Edits to a minibinder against kynurenine formamidase

The target is kynurenine formamidase: MRIIDISMEIHADMVVYPGDPAPRFEQLSTLAEGEMNVSLLTMGSHTGTHVDAQLHISDQGRSVADLPLDSLYGPCEVLDLTGVGRVIHAKHLQGQDIDYGSIVLLKTRNSLEQYESFREDYTYLSEDAAQYLVDKGLRTLGIDYLSVEAQEGSGRVHELLVQRMTVFESLYLKDVQPGRYIFCGLPLKLRTDGAPVRAILIEA

Starting binder: SRKIELELESQRLTQRMKRLIREDPDAEEARLVKLEYYRALIAAQKQGASAESILALTEEYLGEVAEAIARHRVEKARREG

Predicted complex (target, then binder):
């Protein structure tokens, strides 16, 4: 059994989506002062590798704490979309063998680029691609950048996807070969709109 | 602290911009203004701009997004009249 870590490190200088809060770590007590080391963590609910819950897009949506466990753990397919430019369209997905109700992770050109600073030229899903994935009945979708949607987008791609499925963003897929795995992306059990995740792949 | 309060306010205003656009998703001008905001925000952060300067920048662009939405609504009403 081989375990592959597909998570971004969370640190104070990490890349965040523009306008989102930067993580902060405050040391509250130290061994040097005769105490235990204890830190206060302050971070956004969509920091680093993270999951989106329906509450992200709707006040009536379920929180992260209520996400179905089979949307967070199970057999998955990592698709090779590294040959696509900036925009994933439905035509790029129609040639892929996507099973109904599956967990699908998109490895794109984003995984071939740096993650130290925000890139405006990141690969994202068009509205038609998002609708195609909804029509395929996915249980879970993951992508290898901070957003599934264009920076100039209206929010419609998020609405389409998050209303119908569990969505992971900022998956670290650089060293992952496309193929079949067991996905595990269990978040902290928070009653929030999203949560950071230590995501992994398990080779069967 | 005062810096953290200003940062949280800027983040709240950024979410307000996103909401205005979600309510009028075909307002292309407003979406482009938000893109320009993100470019300006990234540049200001790289230059070490203060939390006060970033809040002022965010307030300015929120106003511009709101004006773009208003223009879009007027244009839409004229087309449908």
């Amino acid at each position: 059994m081989r375990i592959i870590d597909i998570s971004m490190e969370i640190h104070a200088d990490m890349v965040v989506y523009p306008g989102d809060p930067a993580p902060r770590f405050e040391q509250l007590s130290t061994l040097a002062e005769g105490e235990m080391n204890v830190s206060l963590l302050t971070m956004g609910s969509h920091t680093g590798t993270h999951v989106d819950a329906q509450l992200h897009i709707s006040d009536q949506g379920r929180s992260v704490a209520d996400l179905p466990l089979d949307s967070l753990y199970g057999p998955c397919e990592v698709l090779d979309l590294t040959g696509v430019g900036r925009v994933i369209h439905a035509k790029h997905l129609q040639g892929q063998d996507i099973d109904y109700g599956s967990i699908v992770l998109l490895k794109t050109r984003n995984s071939l680029e740096q993650y130290e600073s925000f890139r405006e030229d990141y690969t994202y899903l068009s509205e038609d691609a998002a609708q195609y994935l909804v029509d395929k009945g996915l249980r879970t979708l993951g992508i290898d950048y901070l957003s599934v949607e264009a920076q100039e987008g209206s929010g419609r791609v998020h609405e389409l996807l998050v209303q119908r499925m569990t969505v992971f963003e900022s998956l670290y897929l650089k060293d992952v070969q496309p193929g079949r795995y067991i996905f595990c992306g269990l978040p902290l059990k928070l009653r929030t709109d999203g949560a950071p995740v230590r995501a992994i792949l398990i080779e069967a | 602290s005062r810096k953290i309060e200003l940062e949280l306010e800027s983040q709240r205003l950024t979410q307000r911009m996103k909401r205005l656009i979600r309510e009028d998703p075909d307002a292309e001008e407003a979406r482009l203004v938000k893109l320009e905001y993100y470019r300006a925000l990234i540049a200001a952060q790289k230059q070490g701009a203060s939390a006060e300067s970033i809040l002022a920048l965010t307030e300015e662009y929120l106003g511009e997004v709101a004006e773009a939405i208003a223009r879009h609504r007027v244009e839409k009403a004229r087309r449908e009249g």

Every structure and binding outcome here is a computed prediction, and nothing has been measured.

1. The I21F variant of the starting binder is predicted to lose much of its affinity. In the binder's first helix, I21 rests against target S154. With phenylalanine there, no reliable complex emerges, perhaps because the rigid ring needs more room than this target loop allows. The starting design remains the parent sequence.

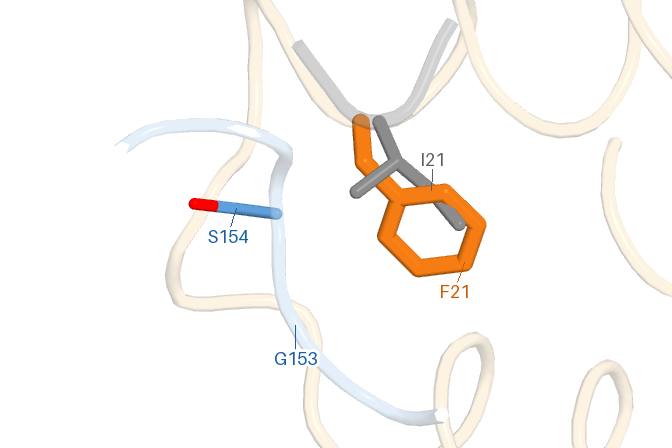
I21F beside target G153 and S154, with the old side chain gray, the new one orange and target residues blue. These views use one predicted model apiece and draw its polar contacts as dashes; the text goes by what most predictions agree on, which may be fewer bonds.

2. Swapped into the parent sequence, R22N severely impairs predicted binding. Binder R22, also in helix 1, only grazes target S154, G155 and E159, yet the mutant has no dependable placement. Arginine's reach and positive charge may matter near the acidic E159, and asparagine offers neither. R22 stays.

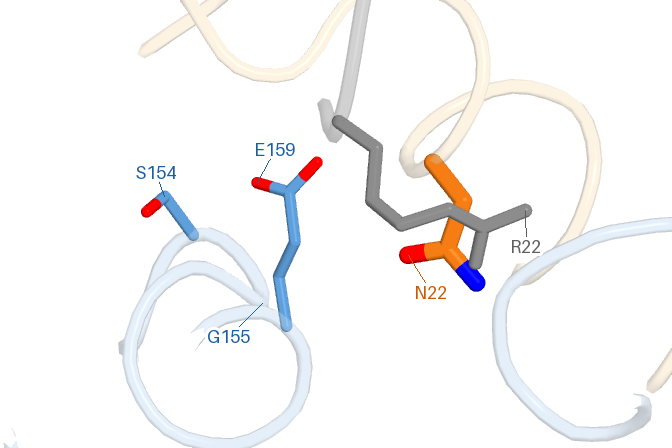
R22N near target S154, G155 and E159.

3. The binder bearing Y38W is expected to engage the target far less tightly than the parent sequence does. Y38, in helix 2, lies against target Y17, P18 and Q151. Tryptophan is still aromatic, but its double ring may be too bulky for that spot. The binding mode becomes uncertain, and the edit is dropped.

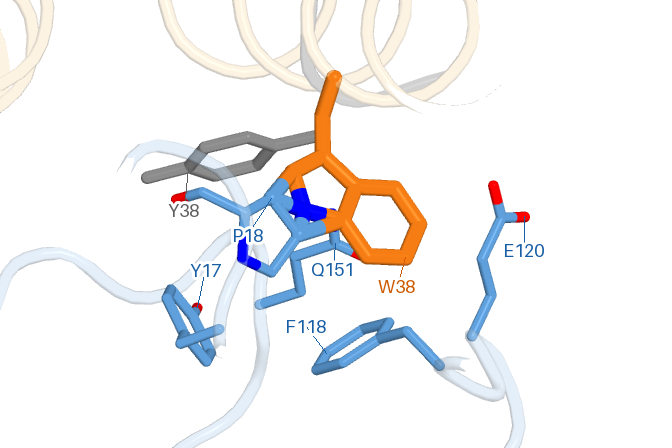
Y38W among target Y17, P18, F118, E120 and Q151.

4. Under L41Q, modelled binding is impaired. Leucine at this helix 2 position meets target P18, whose ring offers a nonpolar surface. A polar amide probably suits it less well, though the mutant gives no trustworthy structure to check. L41 is retained.

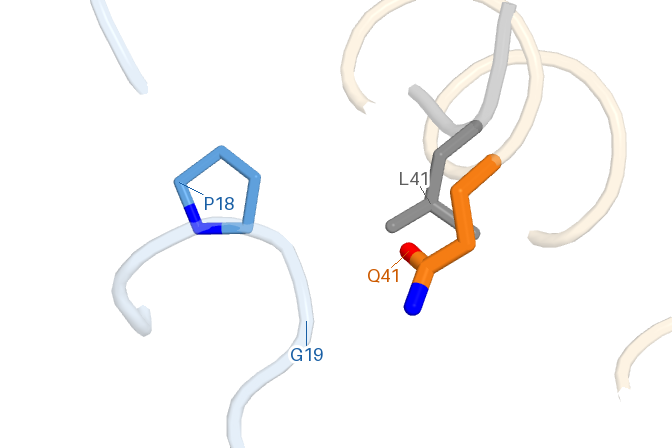
L41Q next to target P18 and G19.

5. Relative to the parent sequence, T14L makes a better predicted binder. Threonine in helix 1 brushes target G19, while leucine brushes both P18 and G19. Elsewhere, binder E7 loses its salt bridge to target R24. Extra nonpolar surface may help, but such light contacts do not really explain the gain. T14L is carried forward.

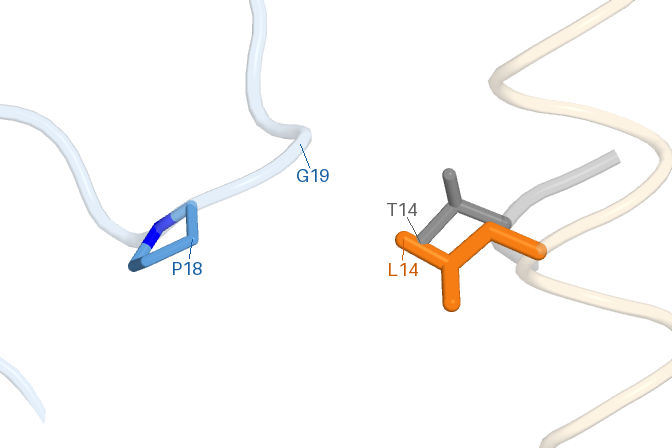
T14L next to target P18 and G19.

6. The P25V variant suffers a large loss of computed affinity. Binder P25 sits in the loop between helices 1 and 2, at the fringe of target S154, and the mutant cannot be placed with confidence. So faint a contact explains little; proline's restricted backbone may instead help set the turn. The edit is discarded.

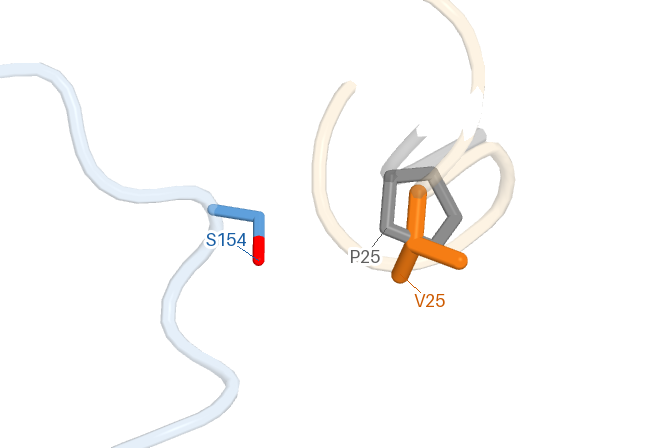
P25V near target S154.

7. Introduced into the parent sequence, L35M sharply weakens predicted binding. L35 in helix 2 nestles against target Q151 and E152, whereas the mutant finds no convincing fit. Methionine is also hydrophobic, so leucine's branched, less flexible shape may be what counts. L35 stays.

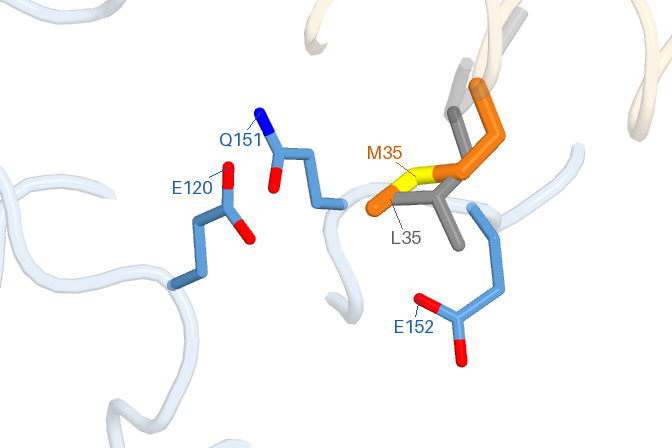
L35M with target E120, Q151 and E152.

8. With Q11N, the binder is predicted to hold the target much more tightly. Glutamine in helix 1 leans on target P21; asparagine, one methylene shorter, instead hydrogen bonds to the backbone of target G19. Farther along, binder R22 now contacts target I57, hydrogen bonds to its backbone and forms a salt bridge with target E159, while binder R39 loses its packing against target E120. The shorter amide may let the whole helix seat better. Q11N joins the parent sequence.

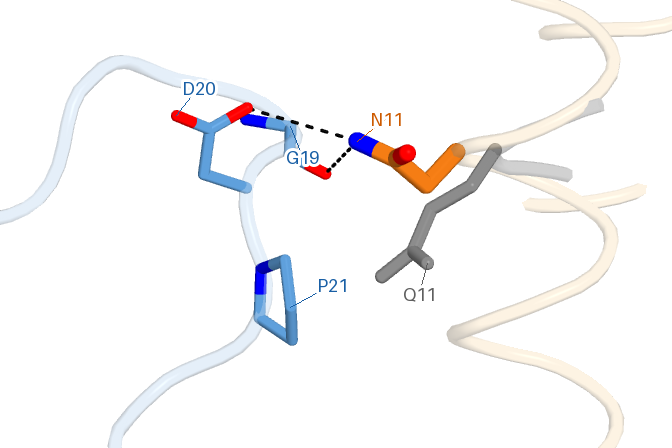
Q11N beside target G19, D20 and P21.

9. Under L14T/Y38H, modelled binding improves. The restored threonine touches target G19, as leucine does in the parent sequence. Histidine keeps tyrosine's contacts with target Y17 and P18, and its smaller, polar ring hydrogen bonds to target Q151. Binder N11 and K18 gain packing against target P21 and Y17 respectively, and binder Q15 gains a hydrogen bond to target D20. In exchange, binder K34 loses its hydrogen bond to the target G153 backbone, and binder L35 and I42 come away from target E152 and P18 respectively. Neither edit is tested alone in this background, so neither takes sole credit. Both are kept.

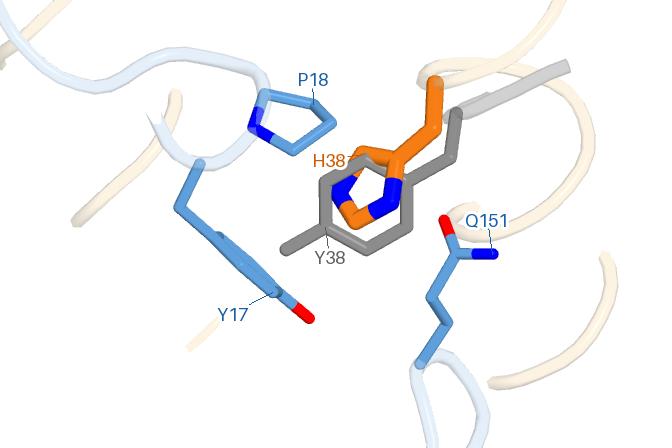
Y38H with target Y17, P18 and Q151.

10. Compared with the parent sequence, R22W/R31Y gives a far poorer predicted binder. Both rings still reach the target: W22 meets I57, G155 and E159, and Y31, in helix 2, meets E152 and S154. Gone are the salt bridge to target E159 and the hydrogen bonds to the backbones of target I57 and E152. Packing apparently cannot replace those polar links, although the two edits' effects cannot be separated. Both arginines stay.

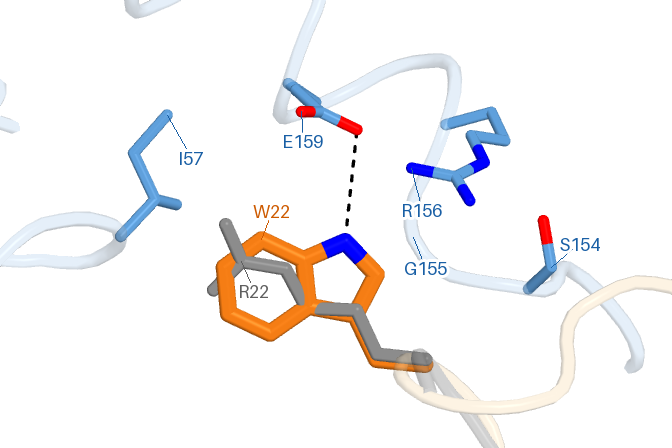
R22W among target I57, S154, G155, R156 and E159.

11. The N11L/R39N mutant is expected to lose a great deal of affinity, and its position on the target is unresolved. Leucine's side chain cannot make N11's hydrogen bond to target G19. In helix 2, a short, neutral asparagine cannot reproduce R39's salt bridge with target E120. Either loss could be responsible, and neither edit is kept.

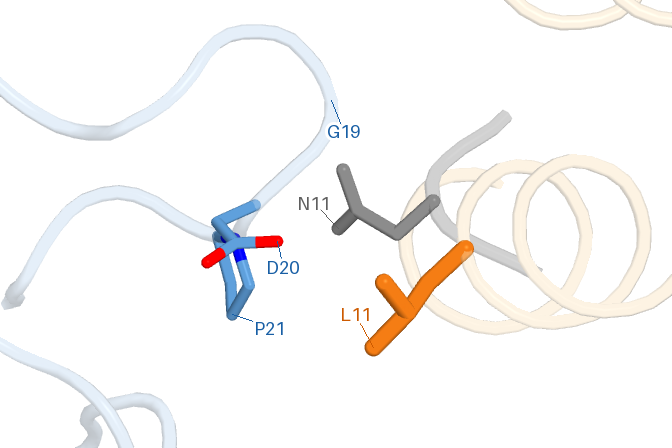
N11L beside target G19, D20 and P21.

12. Placed in the parent sequence, I42A greatly impairs computed binding. I42 in helix 2 now sits against target F118, but alanine makes no lasting contact, and neighbouring binder L41 also loses its hold on target P18. A methyl group seems too small to support this hydrophobic patch, and I42 is retained.

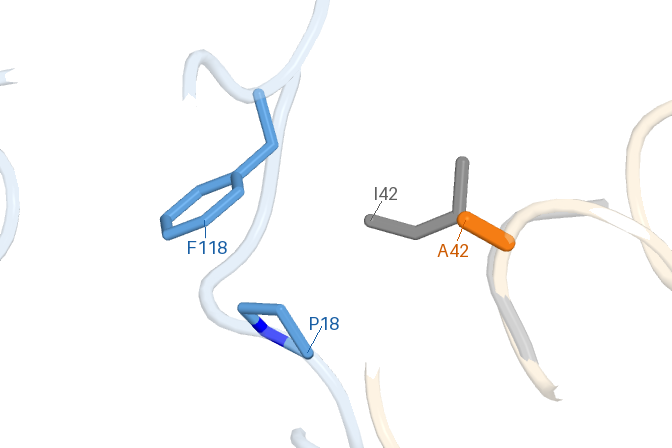
I42A near target P18 and F118.

13. The binder carrying K18D is predicted to grip the target far more weakly. K18 in helix 1 lies along target Y17 and forms a salt bridge with target D20. Aspartate keeps no stable contact, and binder R22 also loses its links to target I57 and E159. Repulsion from D20 plausibly shifts this stretch of helix. The edit is dropped.

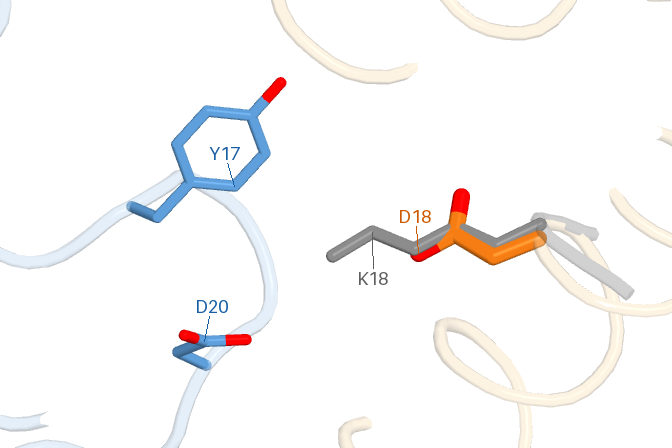
K18D beside target Y17 and D20.

14. With K18S/H38Y, predicted binding is badly impaired, and no clear bound arrangement appears. Serine lacks the length and charge that lysine brings to target Y17 and D20, while tyrosine may forfeit histidine's hydrogen bond to target Q151. Earlier parent sequences accommodate Y38, which casts suspicion on K18S without isolating it. Both edits are rejected.

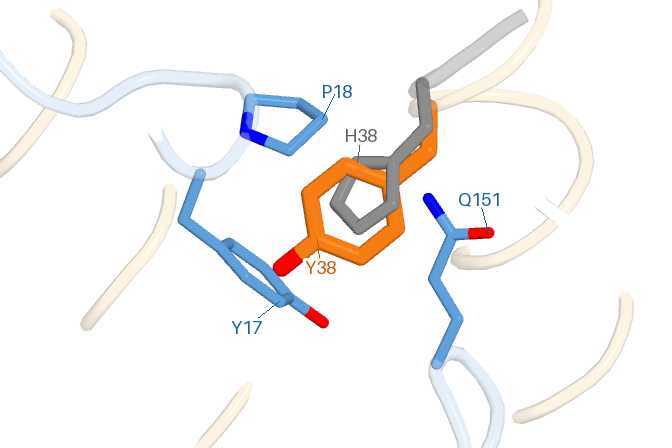
H38Y with target Y17, P18 and Q151.

15. Relative to the parent sequence, I42L yields a roughly equivalent predicted binder. Leucine keeps the contact with target F118 and adds one with target P18, to no clear benefit. Taken with I42A, this suggests that hydrophobic bulk matters more here than exact branching. The parent sequence keeps I42.

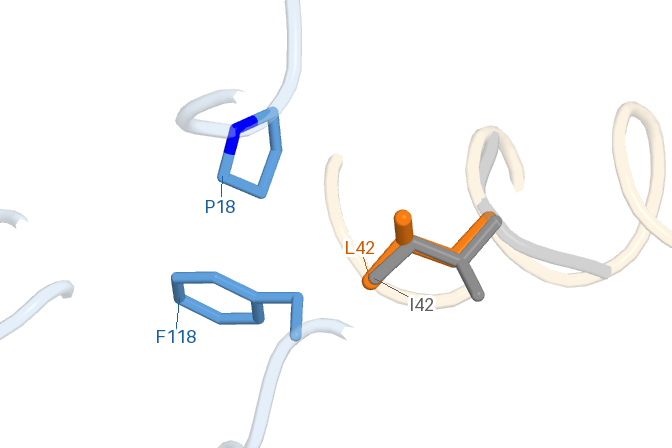
I42L near target P18 and F118.

The best design overall is mutant 9, which differs from the start by Q11N/Y38H and is predicted to bind far better, with a confidently modelled interface: SRKIELELESNRLTQRMKRLIREDPDAEEARLVKLEYHRALIAAQKQGASAESILALTEEYLGEVAEAIARHRVEKARREG

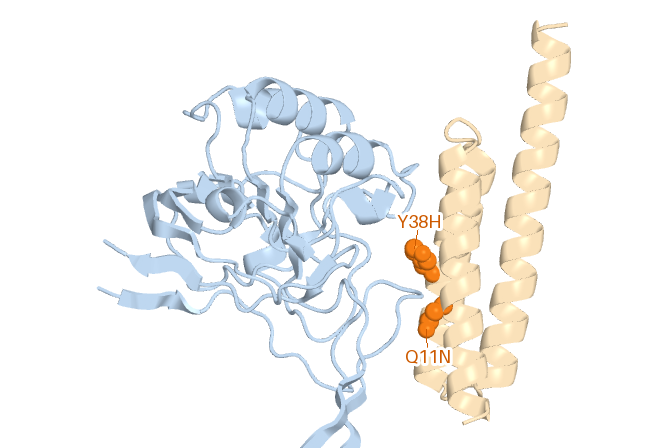
The final complex, with the target pale blue, the binder pale orange and the side chains changed by Q11N/Y38H as orange spheres.

On binder helix 1, the predictions favor a short amide at 11 to bond with the target G19 backbone, and long, positive side chains at 18 and 22 facing target D20 and E159. On helix 2, the favored design has arginines at 31 and 39, for the target E152 backbone and E120, and histidine at 38 against target Y17, P18 and Q151, alongside T14 on helix 1. The evidence for those choices comes from paired edits.

Around these polar links, the predictions favor medium-sized, branched hydrophobic residues at binder positions 21, 35, 41 and 42, with either isoleucine or leucine facing target F118, and proline at 25 in the loop. They argue against larger rings at 21 or 38, methionine at 35, a polar amide at 41, a very small side chain at 42, and removing or reversing the positive charges that face the target's acidic residues.